Editing a nanobody against a head-tail adaptor protein

The target was a bacterial head-tail adaptor protein: MEPDFLALMPHTVTVEPLTGRDDYGRPTYGAAVQYRARVVGKQRLVRAADGAERVSATTVYVAGAPGIGPEDRITLPDGSQPPVLAVSRVPDERGAHHEVVYCG

The starting binder was a nanobody (VHH): EVQLVESGGGLVQPGGSLRLSCAASGFTRGILSYAWFRQAPGKEREFVAESMDPDNTRYGASVVGRFTMSRDDSKNTVYLQMNSLRAEDTAVYYCAALGLSGSVDFKIYWGQGTLVTVSS

The predicted pose of the binder on its target:
Amino acid sequence: MEPDFLALMPHTVTVEPLTGRDDYGRPTYGAAVQYRARVVGKQRLVRAADGAERVSATTVYVAGAPGIGPEDRITLPDGSQPPVLAVSRVPDERGAHHEVVYCG
Amino acid sequence: EVQLVESGGGLVQPGGSLRLSCAASGFTRGILSYAWFRQAPGKEREFVAESMDPDNTRYGASVVGRFTMSRDDSKNTVYLQMNSLRAEDTAVYYCAALGLSGSVDFKIYWGQGTLVTVSS
């Protein structure tokens, strides 16, 4: 990831990967990992994993391509934990460059 | 065609001031933010300032308190007012815009740069 591109990612987000579900069906999460990101409050229409169209209120551009999944828990800089609606992986000539996480 | 054109560079004495301008054109998908970077001879390009919107501006630690970024969205133009200039501010200054490239990603667009020399 280029230093110039990282300089335009001033935010930090925390992601807890889904590791399974407990005896009550509630999700369980692994260790929190922080990523450099750019958080933009811009509404977009996205297609969620179930095929339905949803309105995303917040778009998160994450440095690198860490493999964030739609069942992971993301914590934004304001402390909110909106649901992840969709994730797109954006490549460059060297492979994965960044991810776009659309949050509800 | 996306273009960023800087102007206003030149020679200035230490303690002096300069105002840089950057005119943007060709951004049909919109601009998320404008930024200024600089590159001194023999050094990596470094962040100077970013305007995410007219009321949300941030600065690099080496210039905070001395430089002021502003923008005029009606003209698609951004400005960098540089005060209390020091020899260390000598660099080529680049305008940058963070624009959408396709439906899901963003890209940095660069100007050609304008040289600022701070020297006695």
């Amino acid at each position: 990831m280029e230093p110039d591109f990282l300089a335009l990612m001033p935010h930090t987000v925390t992601v807890e990967p889904l590791t399974g579900r407990d005896d009550y069906g509630r999700p369980t999460y692994g260790a929190a990992v922080q990523y450099r990101a750019r958080v933009v409050g811009k509404q977009r229409l996205v297609r969620a994993a179930d095929g339905a169209e949803r309105v995303s209120a917040t778009t998160v551009y994450v440095a690198g391509a860490p493999g964030i999944g739609p069942e992971d828990r993301i914590t934004l800089p304001d402390g909110s934990q909106p649901p992840v609606l969709a994730v797109s992986r954006v490549p460059d000539e060297r492979g994965a460059h960044h991810e776009v996480v659309y949050c509800g | 065609e996306v273009q960023l054109v800087e102007s206003g560079g030149g020679l200035v004495q230490p303690g002096g001031s300069l105002r840089l301008s950057c005119a943007a054109s060709g951004f049909t998908r919109g601009i998320l933010s404008y930024a200024w970077f600089r590159q001194a001879p023999g050094k990596e390009r470094e962040f100077v300032a970013e305007s995410m919107d007219p009321d949300n501006t941030r600065y690099g630690a080496s210039v905070v308190g001395r430089f002021t970024m502003s923008r005029d969205d009606s003209k698609n133009t951004v400005y960098l007012q540089m005060n209390s200039l020091r020899a260390e501010d000598t660099a080529v200054y680049y305008c940058a815009a963070l624009g959408l490239s396709g439906s899901v990603d963003f890209k940095i667009y660069w100007g050609q740069g304008t040289l600022v020399t701070v020297s006695s």

Residues are numbered sequentially along each chain, not by an antibody scheme. All structures and effects described here were predicted by computer, not measured.

The site combined a helical patch of the target (Asp4, Phe5, Ala7 and Leu8) with strands bearing Arg38 and Tyr61. The binder covered the helix with framework residues Phe37, Phe47 and Trp110 and CDR3 residues Phe106 and Ile108, while its Arg45 formed a salt bridge with target Asp4. Binder Ser33, Glu50, Met52 and Leu98 surrounded target Arg38. Each mutant was made from the best design so far, called the parent.

With L32I+M52Y+L100W, computed binding went down sharply. In the parent, binder Met52 lay against target Arg38, while binder Leu32 and Leu100 only grazed the target. The mutant could not be placed on the target reliably. The larger rings may have been hard to accommodate, but this mutant could not separate the edits.

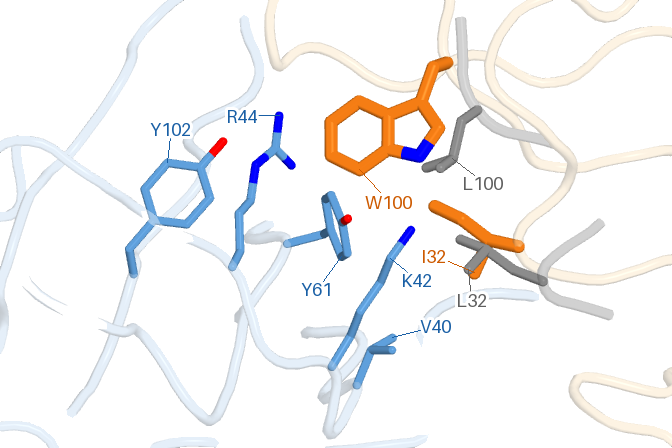
L100W and L32I near target Lys42, Arg44 and Tyr61, with old side chains in gray, new ones in orange and target residues in blue. Only one of the repeated predictions is pictured each time, with dashes for its possible hydrogen bonds; the text goes by what most predictions agree on, which may be fewer bonds.

S33Q+E50D+R58L had a strongly negative predicted effect. Binder Ser33 had made a hydrogen bond to target Arg38, binder Glu50 a salt bridge to the same residue, and binder Arg58 a hydrogen bond to the backbone of target Ala7. No dependable complex emerged, perhaps because so much of this polar network was altered at once.

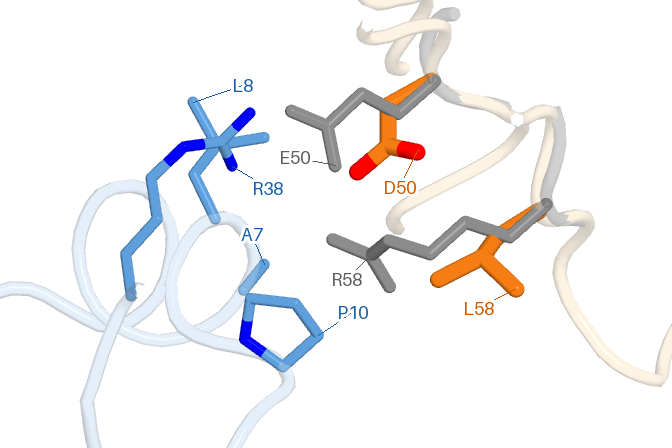
E50D and R58L overlaid on the parent's pose, with target Ala7, Leu8, Pro10 and Arg38.

M52W sent computed binding far down. The flexible methionine in CDR2 had rested on target Arg38, and with tryptophan the binder's placement became uncertain. A bulky, rigid ring may not fit beside that arginine, which would also agree with the earlier mutant containing M52Y.

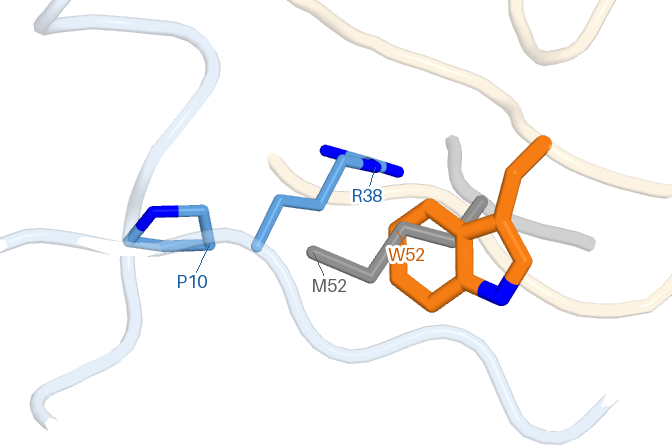
M52W beside target Pro10 and Arg38.

V104G left computed binding about the same, and the parent was kept. The CDR3 valine had packed against target Tyr102, whereas glycine only brushed target Tyr61 and Val100. Binder Leu100 gained packing on target Tyr61, so either that compensated or the valine had contributed little.

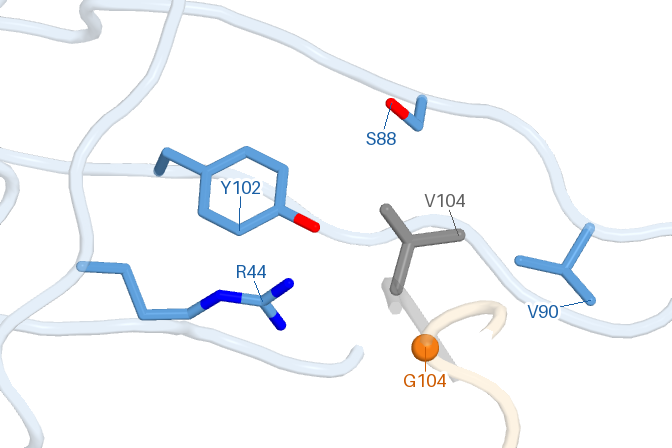
V104G with target Arg44, Val90 and Tyr102.

For L32D, the predicted effect was positive, and this mutant became the parent. The CDR1 leucine had hardly reached target Tyr61, but aspartate formed a salt bridge with target Lys42. Binder Val104 also came to rest on target Arg44. The likely benefit was the exchange of an underused hydrophobic group for a charge that complemented this basic part of the target.

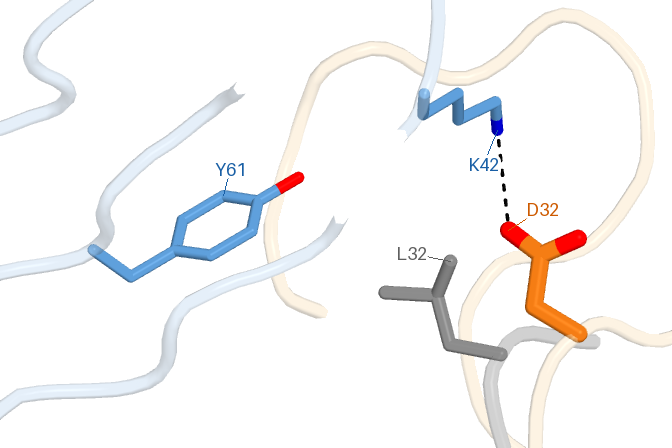
L32D with target Lys42 and Tyr61.

G99T+F106I+I108V brought computed binding down. Binder Phe106 had nestled among target Phe5, Leu8, Met9, Arg38, Tyr61 and His98, and isoleucine kept only Phe5 and Tyr61. At binder position 108, valine held target Leu8 but lost Asp4 and Phe5, while position 99 had no consistent contact before or after. Binder Leu100 gained packing as Met52 and Val104 lost some. The smaller side chains probably left the patch underfilled, though no single edit could be blamed.

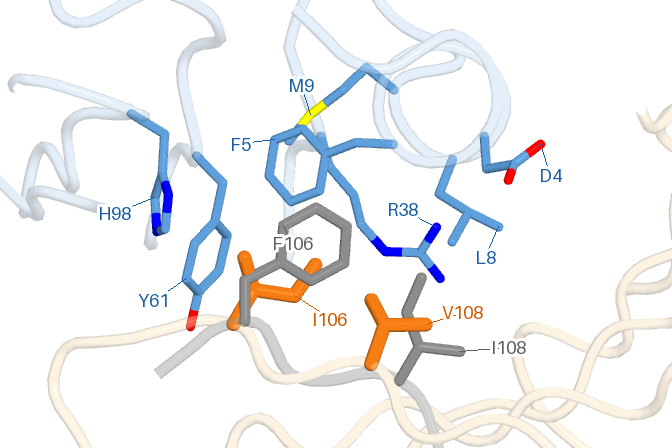
F106I and I108V among target Phe5, Leu8, Met9 and Tyr61.

R58E produced a large negative predicted effect. Binder Arg58 had bonded to the backbone of target Ala7 and leaned on Pro10, but it also sat near the like charge of target Arg38. Reversing the charge might seem helpful, yet it left no reliable pose. The arginine's contacts apparently outweighed any repulsion.

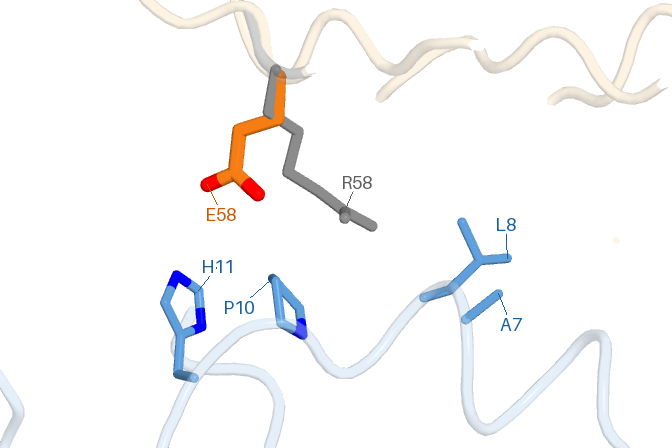
R58E overlaid on the parent's pose, with target Ala7, Pro10 and His11.

Under I108T, computed binding went down. The isoleucine had covered target Asp4, Phe5 and Leu8, whereas threonine merely skimmed Leu8, and binder Val104 lost its contact with target Arg44. Threonine is branched like isoleucine but smaller and polar, probably a poor match for this largely hydrophobic helix face.

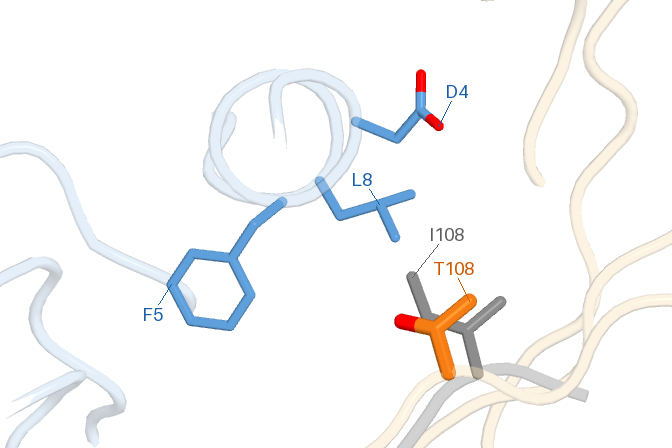
I108T with target Asp4, Phe5 and Leu8.

The predicted effect of L98R was strongly negative. Binder Leu98 had packed against target Leu8 in this parent, and the mutant gave no trustworthy arrangement. A long, positive side chain was plausibly unwelcome next to a hydrophobic residue and close to target Arg38.

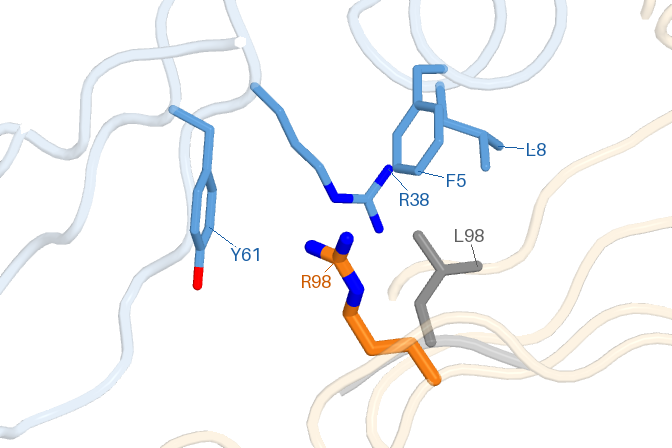
L98R overlaid on the parent's pose, with target Phe5, Leu8, Arg38 and Tyr61.

R58L drove computed binding steeply down. Leucine removed the like charge near target Arg38, but its side chain could not donate the hydrogen bond to target Ala7, and the complex was no longer modelled with confidence. Hydrophobic bulk near target Pro10 did not seem to be enough.

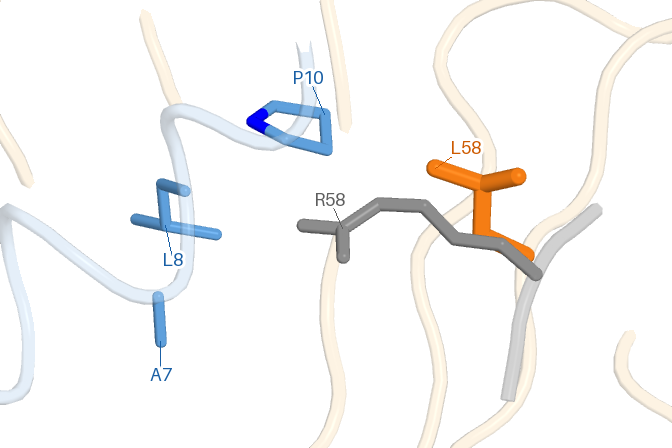
R58L with target Ala7, Leu8 and Pro10.

With R58K, the predicted effect was large and negative. Lysine preserved the charge, yet the binder found no settled position. Together with the glutamate and leucine results, this suggested a need for arginine itself, whose reach and flat guanidinium group may allow it to bond to target Ala7 while lying against Pro10.

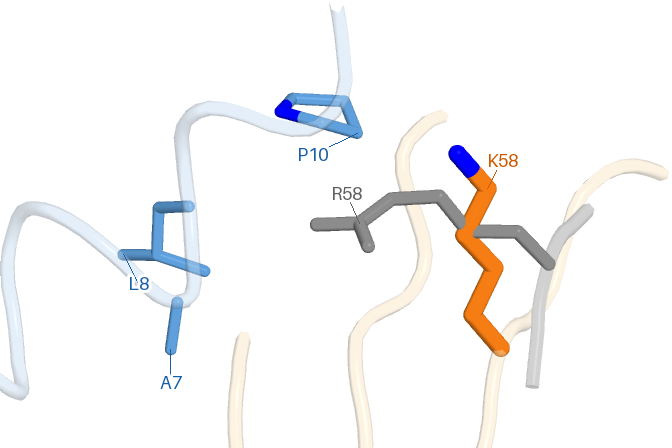
R58K with target Ala7, Leu8 and Pro10.

F106H made computed binding go far down. Histidine packed against target Tyr61 and hydrogen-bonded to it, but gave up the phenylalanine's contacts with target Phe5, Leu8, Met9, Arg38 and His98. Binder Leu98 also came away from target Leu8, and binder Val104 from target Arg44. A new hydrogen bond apparently could not repay so much lost packing.

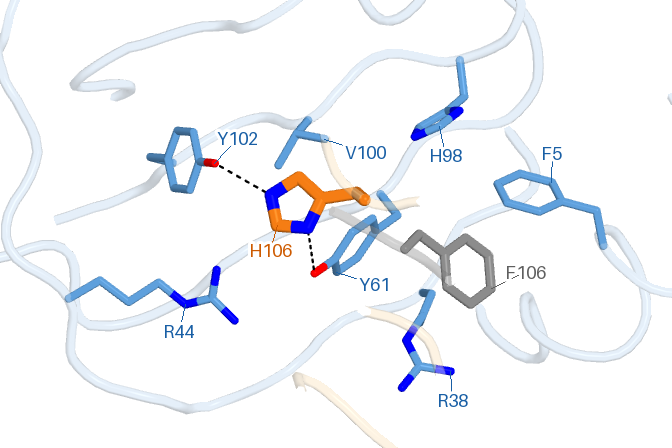
F106H among target Phe5, Arg38, Tyr61 and His98.

R58E+S103Y+V104D had a strongly negative predicted effect. In the parent, binder Ser103 made a backbone hydrogen bond with target Arg44, and binder Val104 lay against the same residue. The mutant's pose was too uncertain to interpret. Since R58E alone had caused a large drop, little could be learned about the other two edits.

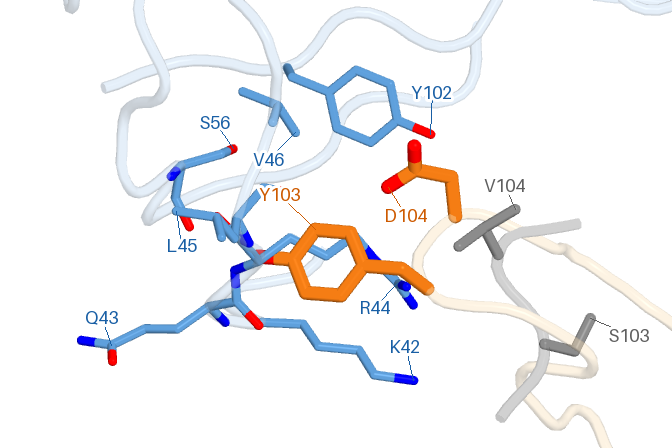
V104D and S103Y overlaid on the parent's pose, with target Lys42, Arg44 and Tyr102.

E50D took computed binding down. Aspartate kept the salt bridge with target Arg38 but, being one methylene shorter, lost the packing on target Leu8. Contacts shifted elsewhere too: binder Asp32 gained a hydrogen bond to target Tyr61, for example, while binder Ile108 left target Asp4. Glutamate seemed to serve through its length as well as its charge.

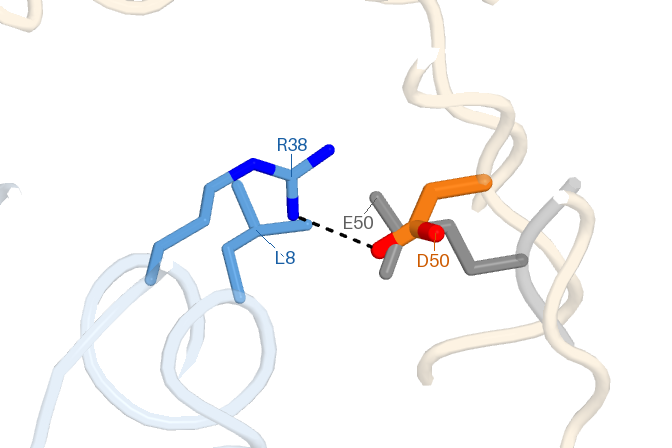
E50D with target Leu8 and Arg38.

With G30E, computed binding went up, and the edit joined L32D in the parent. Neither glycine nor glutamate at this CDR1 position touched the target consistently, so no direct contact explained the gain. Elsewhere, binder Asp32 gained a salt bridge with target Arg38, and binder Leu100 gained a backbone hydrogen bond with target Arg44 and packing on Tyr61, while binder Val104 left Arg44. The edit may have shifted the loop or added a longer-range attraction to the basic surface.

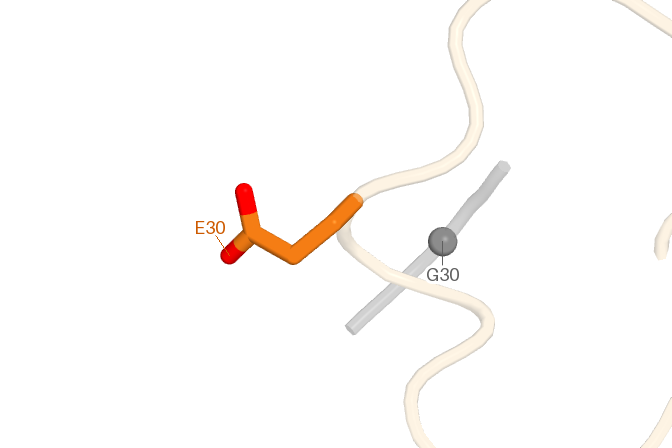
G30E with the earlier binder overlaid on the new pose and no target residue close enough to draw.

V104G, made in this parent, had a roughly neutral predicted effect and was not kept. Glycine preserved a backbone hydrogen bond with target His98 but lost the valine's packing on target Val90 and Val100. The bond between binder Leu100 and target Arg44 also disappeared. As before, the valine side chain appeared dispensable.

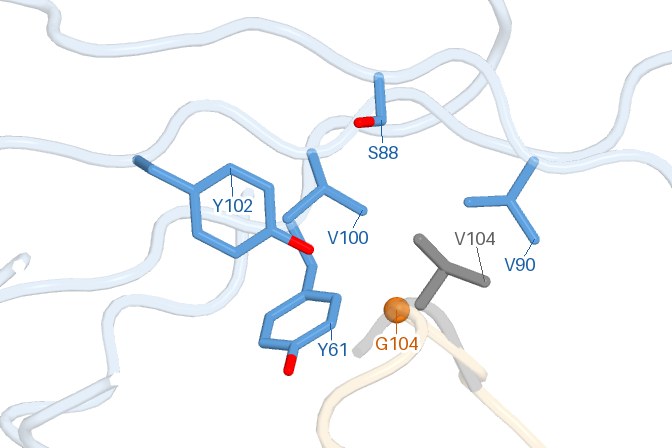
V104G with target Tyr61, Val90, Val100 and Tyr102.

For V104G+D105G+F106L, the predicted effect was positive, and all three edits passed into the parent. The glycines touched the target only lightly. Binder Leu106 packed less widely than phenylalanine, but held target Phe5 and Tyr61 and made a backbone hydrogen bond with His98. Binder Glu30 now formed salt bridges with target Lys42 and Arg44, and binder Phe47 packed on target Leu8, while binder Leu100 lost its contacts with Arg44 and Tyr61. A more flexible CDR3 may have let the binder settle differently. V104G alone had been neutral, and the other two edits were never isolated, so the credit belonged to the combination.

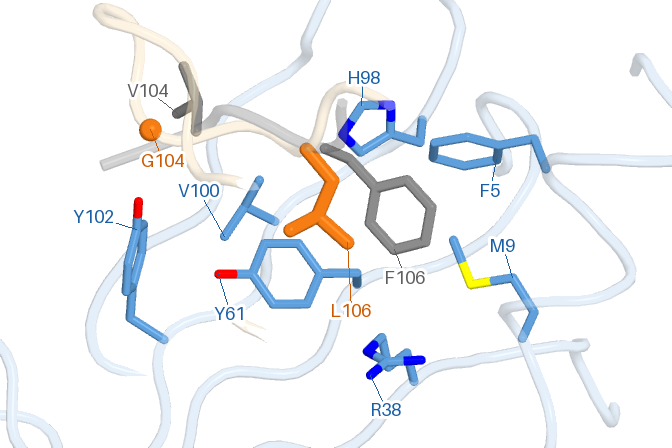
F106L and V104G among target Phe5, Tyr61, His98 and Tyr102.

E50D in this background gave a negative predicted effect. Once more the salt bridge with target Arg38 survived and the packing on Leu8 did not. CDR1 gained contacts with target Val40, Lys42 and Arg44, but the salt bridges from binder Glu30 to target Lys42 and from binder Asp32 to target Arg38 were lost, as was the contact of binder Phe47 with Leu8. The same outcome in two parents strengthened the case for the longer acid.

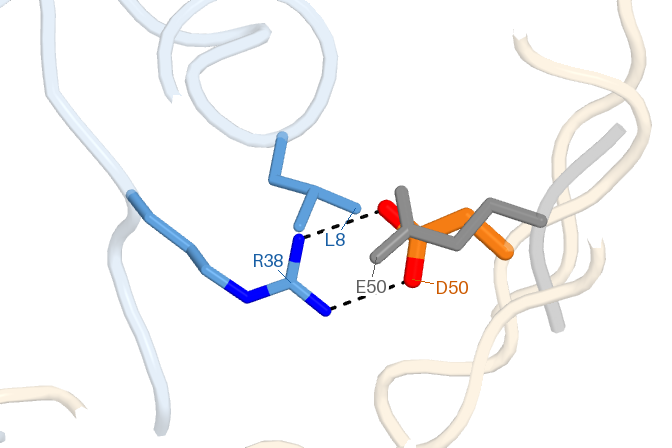
E50D beside target Leu8 and Arg38.

After D32W, computed binding went down. Tryptophan lay against target Val40 and Tyr61, but the aspartate's salt bridge with target Arg38 was gone. Aspartate had now outperformed both leucine and tryptophan here, suggesting that charge mattered more than hydrophobic area.

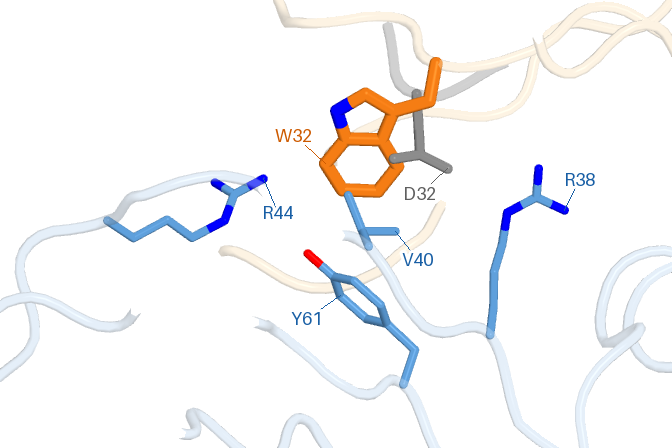
D32W with target Arg38, Val40, Arg44 and Tyr61.

The best design overall carried G30E+L32D+V104G+D105G+F106L. Its computed binding was far above that of the starting nanobody, and its interface was predicted with confidence.

Its sequence was: EVQLVESGGGLVQPGGSLRLSCAASGFTREIDSYAWFRQAPGKEREFVAESMDPDNTRYGASVVGRFTMSRDDSKNTVYLQMNSLRAEDTAVYYCAALGLSGSGGLKIYWGQGTLVTVSS

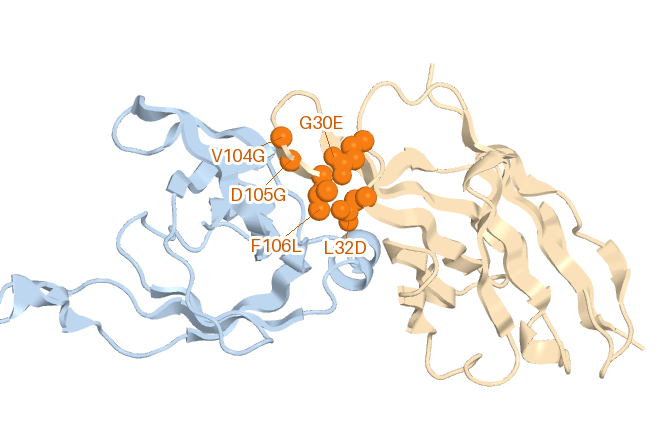
The whole final complex, with the target in pale blue, the binder in pale orange and side chains that differ from the start as orange spheres.

The predictions favored a binder that laid hydrophobic side chains over the target's helix and offered acids to its basic strands. On the helix, that meant binder Phe37, Phe47, Leu98, Ile108 and Trp110, with Arg45 pairing with target Asp4, although the framework residues among these were never varied. Binder position 106 did best as a hydrophobic link between target Phe5 and Tyr61: phenylalanine, or leucine alongside glycines at 104 and 105. On the strands, binder Asp32 and Glu50 paired with target Arg38, supported by Ser33 and Met52, while binder Glu30 met target Lys42 and Arg44. Binder Arg58, bonded to the backbone of target Ala7, tolerated none of the replacements tried, even lysine.

The predictions argued against shortening binder Glu50, placing a large ring at 52 or 32, adding a positive charge at 98, or putting polar side chains at 106 or 108.